# Mutations in a minibinder against ribosome-binding factor A

Target, ribosome-binding factor A from Bacteroidota: MSTTRQNKISRLVQKELSDIFQKNASSLFLGKMVTVTSVRVSPDLSVARVYLSVFPVKDKQEFITHVTSVESQIRYELGKRVRHQLRIIPELAFFIDDSLDYIENIDSLLK

Starting minibinder: SEERADELMRQFPILFVRVLQHAKSLEHLDRLLGKLIAKTRRKLGGNERRMNEVLAKVAQMRGMWIEANQ

Here is the predicted structure of the unmutated complex.
Amino acid sequence: MSTTRQNKISRLVQKELSDIFQKNASSLFLGKMVTVTSVRVSPDLSVARVYLSVFPVKDKQEFITHVTSVESQIRYELGKRVRHQLRIIPELAFFIDDSLDYIENIDSLLK
Amino acid sequence: SEERADELMRQFPILFVRVLQHAKSLEHLDRLLGKLIAKTRRKLGGNERRMNEVLAKVAQMRGMWIEANQ
């Protein structure tokens, strides 16, 4: 179960990472479209689990390996944005959000 | 309101990725992009600056899809 503080931090991290990814897609992801669908922060606030959706992608594990290899660059940008709000900047662990792959009726999402 | 527009602009990329992942052909993609443009225009309520940003992104999406699918 997450606390109110964990939820606030998760929303802040998701907001700022979304902006970082939009502004840095060329340099971080070779022009792939990457979105942060959710963030879950550990109870001790030391790790943020970041769930991503990406296009295009052929090898999901290869993509996650790449994003993980640039985690420190992403975390540095996050720290610049949130240093006045968080005393400790969480480490980032990245995962693919596969839930979007099961949506069969895109038309209902576009109504 | 500017706050609602900002929230919508944060949510649109998730929908954008879903459209790209779902499209089965260029013709299907163009139909989905048309629906996405119509929905976005309605939600942005005449905010032409934000709408122009969406249109630029849609053009980028179409190019990305074509390259990824040949």

All structures and affinity changes described here came from computation, not experiment.

## L8I

The L8I mutation, in binder helix 1, was expected to enhance affinity. Neither leucine nor isoleucine made steady contact with the target, so any effect was presumably indirect. Elsewhere, binder Phe16 and Met61 replaced Leu20 and Met64 against target Met33, and binder His22 shifted from target Ile106 to Leu100. This mutant became the parent sequence.

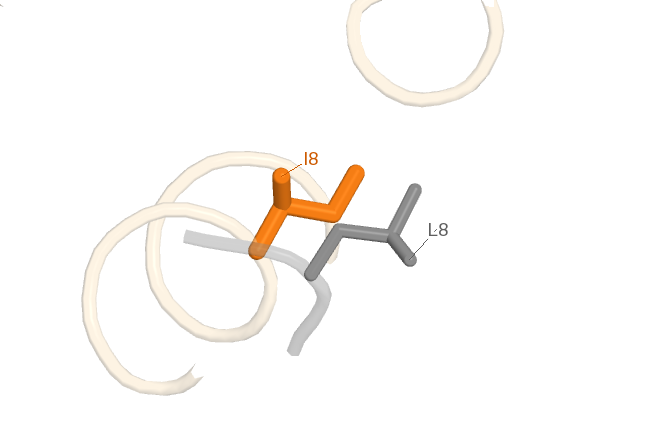
L8I, with the old side chain gray and the new one orange; target residues, blue in close-ups, are too distant to appear here. Only one of the repeated predictions is pictured each time, with dashes for its possible hydrogen bonds; the text follows the consensus of the predictions, so the two can differ.

## W65V

A large loss of affinity was predicted for W65V, in helix 3. Binder Trp65 had rested against target Phe55, whereas the mutant could not be placed reliably on the target. Valine probably lacked the reach and broad surface of the indole ring, although its contacts remained uncertain. Trp65 was retained.

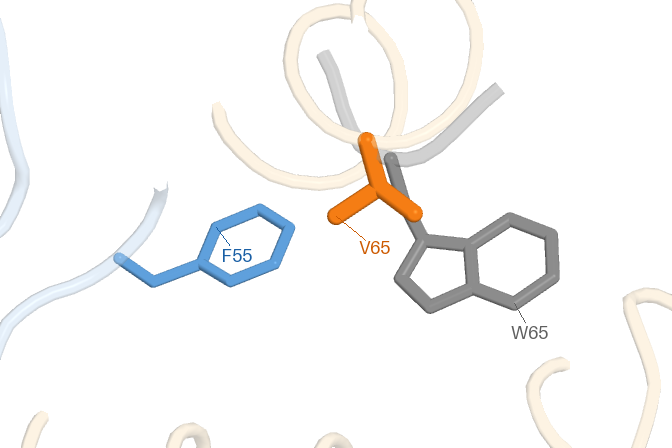
W65V laid onto the earlier design's pose, beside target Phe55.

## F16Y

F16Y, in helix 1, was expected to reduce affinity. Both aromatic rings contacted target Met33, but the added hydroxyl may have suited this nonpolar site poorly. Among other rearrangements, binder Gln21 lost its hydrogen bond to target Ser53, and binder Leu15 parted from target Leu110. The parent sequence was kept.

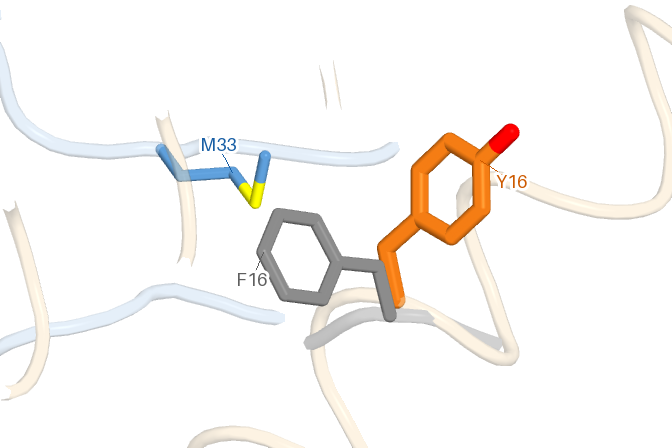
F16Y beside target Met33.

## L36F

Predicted affinity was essentially unchanged by L36F, in helix 2. Phenylalanine met target Leu110 just as leucine had, suggesting that the site accepted a larger hydrophobic group without benefiting from it. Binder Val19 and His22 gained contact with target Ile106, while His22 left target Leu100. The mutation was not carried forward.

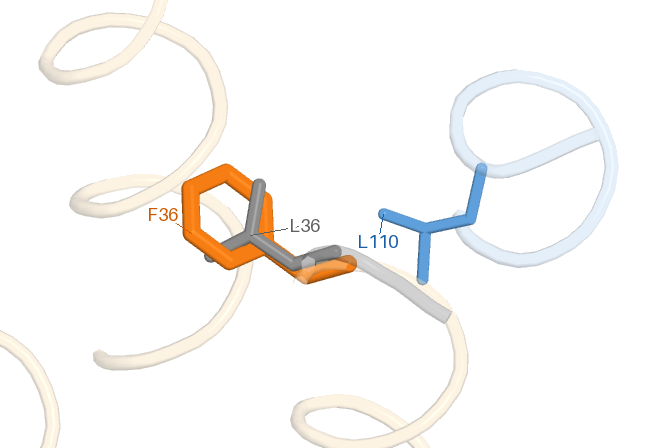
L36F next to target Leu110.

## H28Y and K39I

Together, the helix 2 mutations H28Y and K39I were expected to have little effect on affinity. Binder His28 had only grazed target Ile106, and tyrosine remained marginal near target Ile106 and Asp107. Binder Ile39 preserved the lysine's contact with target Leu110 and also lay against target Lys111, so its hydrocarbon may have substituted for the lysine's aliphatic stem. Neither mutation was adopted.

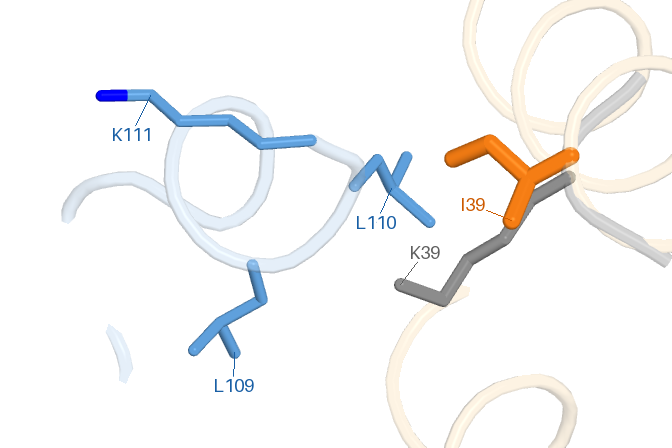
K39I with target Leu109, Leu110 and Lys111.

## R42K and E53K

The mutant combining R42K in helix 2 with E53K in helix 3 was predicted to bind about as well as the parent sequence. Binder Arg42 had brushed target Lys111, whereas Lys42 had no steady partner. Binder position 53 made no lasting target contact with either charge, which probably explained its tolerance. Both mutations were set aside.

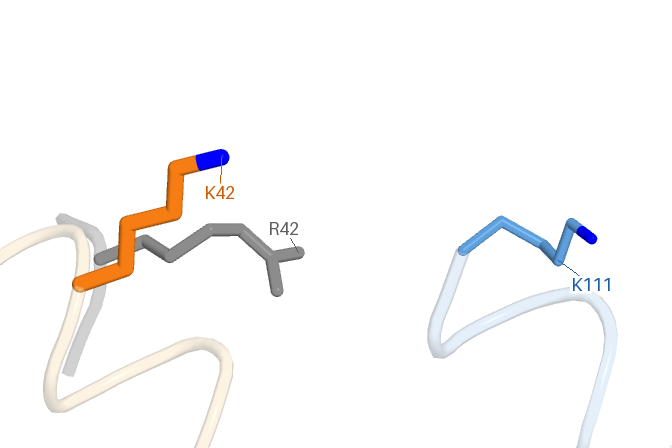
R42K near target Lys111.

## H22R

Lower affinity was expected from H22R, in helix 1. Binder His22 had lain against target Leu100 and hydrogen-bonded to its backbone. Arginine bonded to the backbones of target Leu100 and Asp101 and contacted Asp101 and Ile106, so the local contacts did not explain the decline. The cost may have arisen elsewhere, as binder Leu15 lost target Leu109 and Leu110, and binder Met61 lost target Met33. His22 was kept.

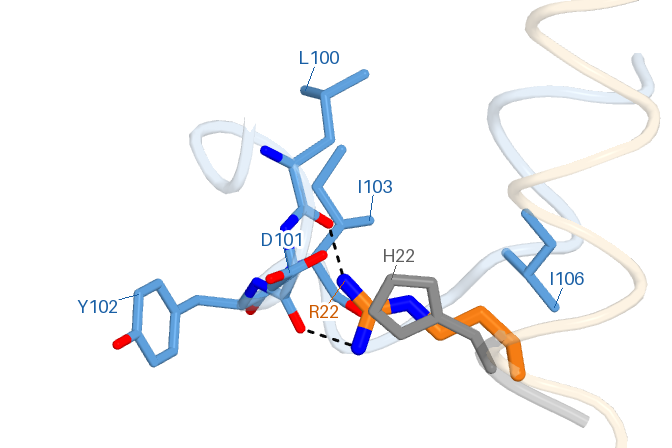
H22R among target Leu100, Asp101, Tyr102, Ile103 and Ile106.

## L15T

L15T, in helix 1, left the expected affinity about the same. Binder Leu15 had spanned target Leu109 and Leu110, while the smaller, more polar threonine reached only Leu109. The missing contact appeared dispensable, perhaps because binder helix 2 also covered target Leu110. The parent sequence stayed as it was.

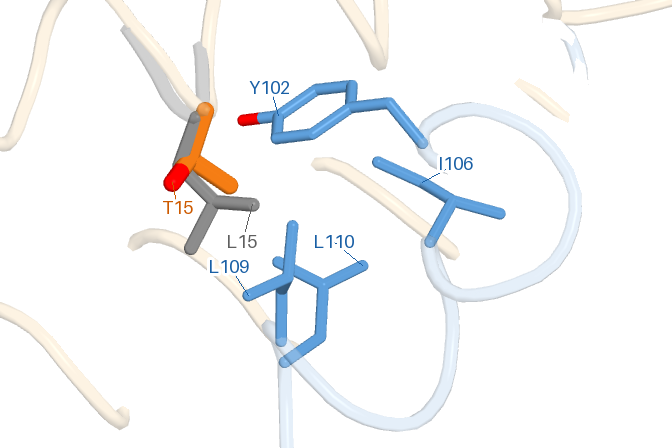
L15T with target Tyr102, Ile106, Leu109 and Leu110.

## P13R

P13R, in helix 1, was expected to enhance affinity greatly. Binder Pro13 had touched only target Met33. Arginine kept that contact and extended to target Gln22, lying against it and forming a hydrogen bond. Binder Arg10 also gained a salt bridge to target Asp19. The benefit plausibly reflected both longer reach and a more regular helix, since proline lacks the amide hydrogen needed for helical hydrogen bonding. P13R joined L8I in the parent sequence.

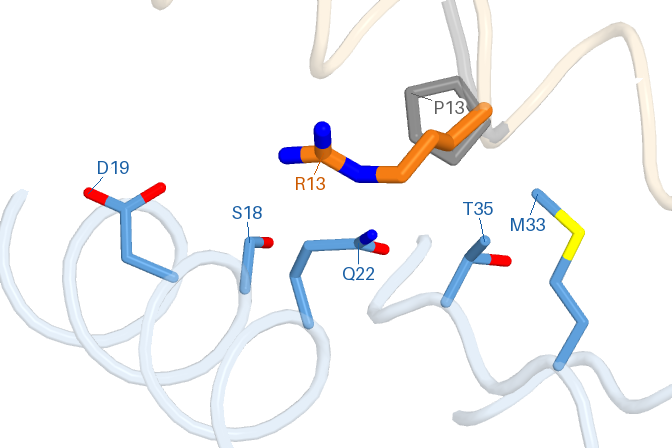
P13R with target Ser18, Asp19, Gln22, Met33 and Thr35.

## R10M

No appreciable change in affinity was predicted for R10M, in helix 1. Binder Arg10 had contacted target Lys15 and Ser18 and paired with Asp19. Methionine gave up the salt bridge and settled against target Gln14 and Ser18. Exposed salt bridges often contribute little because water competes for both charges, which could explain the even exchange. This mutant was not taken forward.

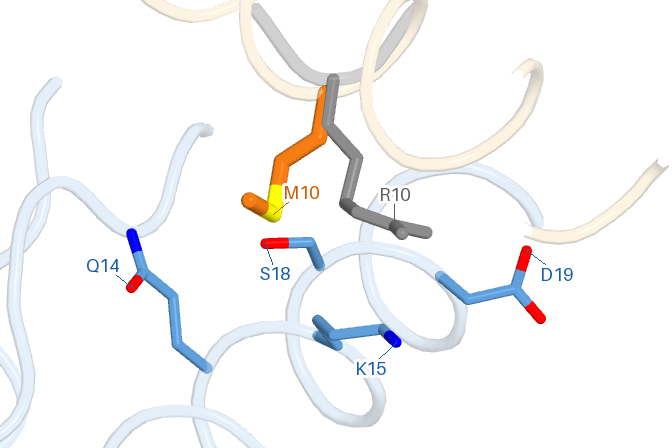
R10M beside target Gln14, Lys15, Ser18 and Asp19.

## R10M and M64V

Pairing R10M with M64V, in helix 3, was expected to enhance affinity. Binder Met10 again traded target Lys15 and Asp19 for Gln14 while keeping Ser18, and binder Val64 touched target Pro56 as Met64 had. Because R10M alone had been neutral, the gain pointed to M64V, either independently or in combination with Met10. The contacts did not reveal why valine was preferred. Both mutations entered the parent sequence.

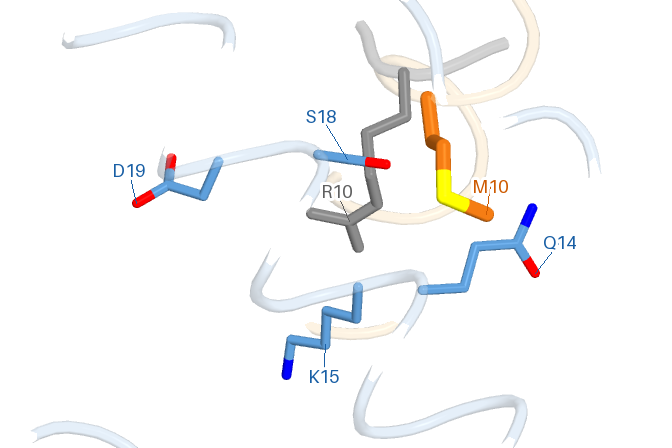
R10M in the double mutant, with target Gln14, Lys15, Ser18 and Asp19.

## R13M

The helix 1 mutation R13M was expected to reduce affinity. Methionine maintained the arginine's contact with target Met33 but lost that with Gln22. Since methionine suits helices well, this suggested that arginine offered more than the removal of proline, probably through a long, polar side chain able to engage target Gln22. Binder Arg13 was retained.

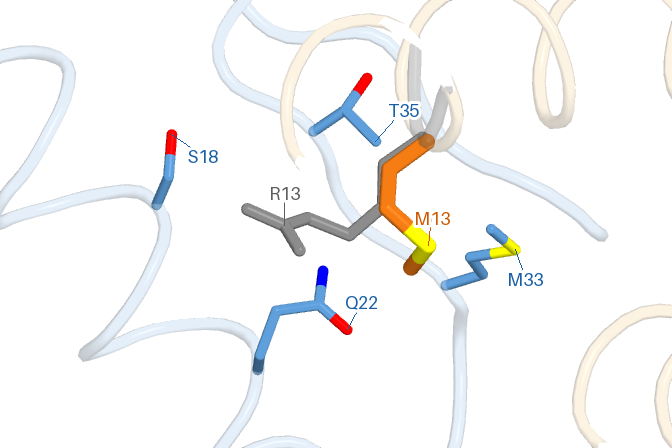
R13M with target Ser18, Gln22, Met33 and Thr35.

## R42Y and A68S

With R42Y in helix 2 and A68S in helix 3, predicted affinity stayed roughly level. Tyrosine lost the glancing contact that binder Arg42 had made with target Lys111. Binder Ser68, like the alanine before it, only skimmed target Phe55 and Pro56. Both positions seemed too peripheral to matter much, and neither mutation was kept.

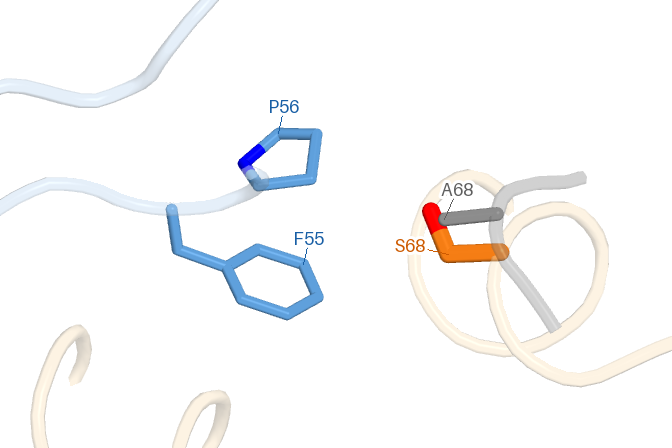
A68S near target Phe55 and Pro56.

## I14T and V17L

The combination of I14T and V17L, both in helix 1, was expected to reduce affinity sharply. Binder Ile14 had rested on target Thr37, but threonine found no steady partner. Binder Leu17 kept the valine's contacts with target Met33, Thr35, Ser53 and Val54 and added Val34. Meanwhile, binder Met10 lost target Gln14 and Ser18, and binder Lys57 lost target Met33. Lost hydrophobic surface at position 14 or crowding at position 17 could have been responsible, but the mutations were not examined separately. Both were discarded.

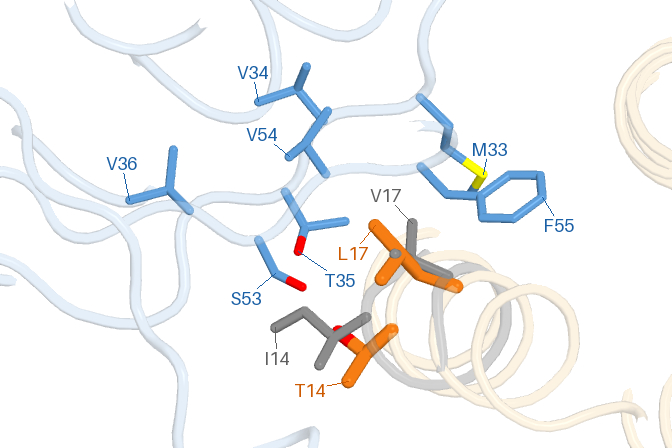
V17L and I14T, with target residues including Met33, Val34, Thr35, Ser53 and Val54.

## Q21L

Predicted affinity fell steeply with Q21L, in helix 1. Binder Gln21 had hydrogen-bonded to target Ser53 and the backbone of Val54. Leucine could form neither bond and instead contacted target Leu100, while binder Val17 lost target Val54. The glutamine amide therefore appeared to anchor the helix to this target strand in a way that hydrophobic contact could not replace. Gln21 was kept.

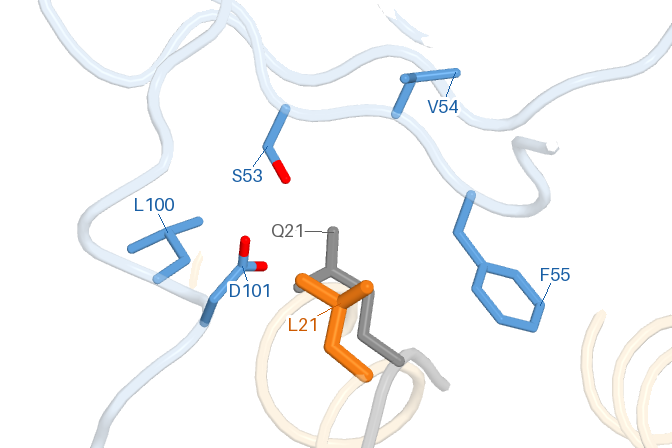
Q21L with target Ser53, Val54, Phe55, Leu100 and Asp101.

## K57I

K57I, in helix 3, was expected to leave affinity largely unaltered. Lysine and isoleucine both lay against target Met33, suggesting that an aliphatic surface sufficed and the charge mattered little. The mutation was not adopted.

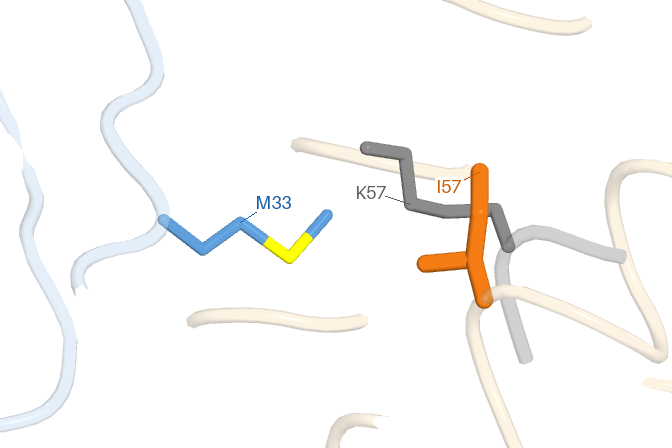
K57I beside target Met33.

## Final sequence and predicted preferences

The best design carried L8I, R10M, P13R and M64V. Its interface was modelled with confidence, and its expected affinity was far higher than that of the starting minibinder.

Final sequence: SEERADEIMMQFRILFVRVLQHAKSLEHLDRLLGKLIAKTRRKLGGNERRMNEVLAKVAQMRGVWIEANQ

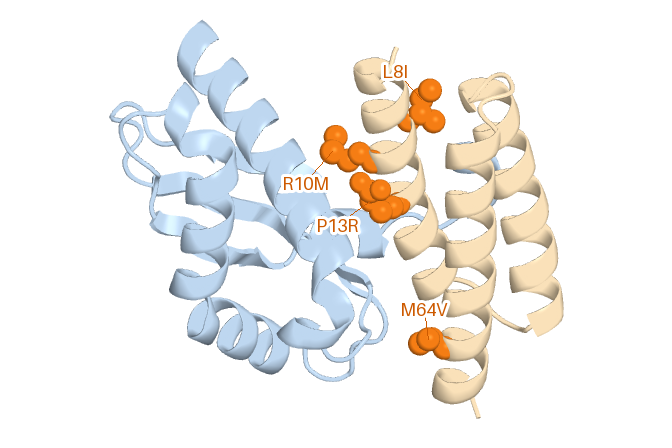
The final complex, with the target pale blue, the binder pale orange and side chains that differ from the start as orange spheres.

The predictions favored a binder whose helix 1 combined polar anchors with nonpolar packing. They preferred a hydrogen-bonding glutamine at position 21, facing target Ser53 and Val54, and a long, polar arginine at position 13, reaching target Gln22 and Met33. Between these, the nonpolar binder residues Ile14, Phe16 and Val17 covered the target strands around Met33, Thr35 and Thr37. In helix 3, the large aromatic Trp65 was favored against target Phe55, and the compact Val64 against target Pro56, at least alongside binder Met10.

Binder Val19, Leu32 and Leu36 supplied hydrophobic cover for the target patch formed by Ile106 and Leu110, beside a salt bridge from binder Lys35 to target Asp107. Of these binder residues, only Leu36 was varied. The substitutions tried there and at binder positions 15, 28, 39, 42, 53, 57 and 68 made little predicted difference. The predictions disfavored proline or methionine at binder position 13, tyrosine at 16, leucine at 21, arginine at 22, valine at 65, and threonine at 14 combined with leucine at 17.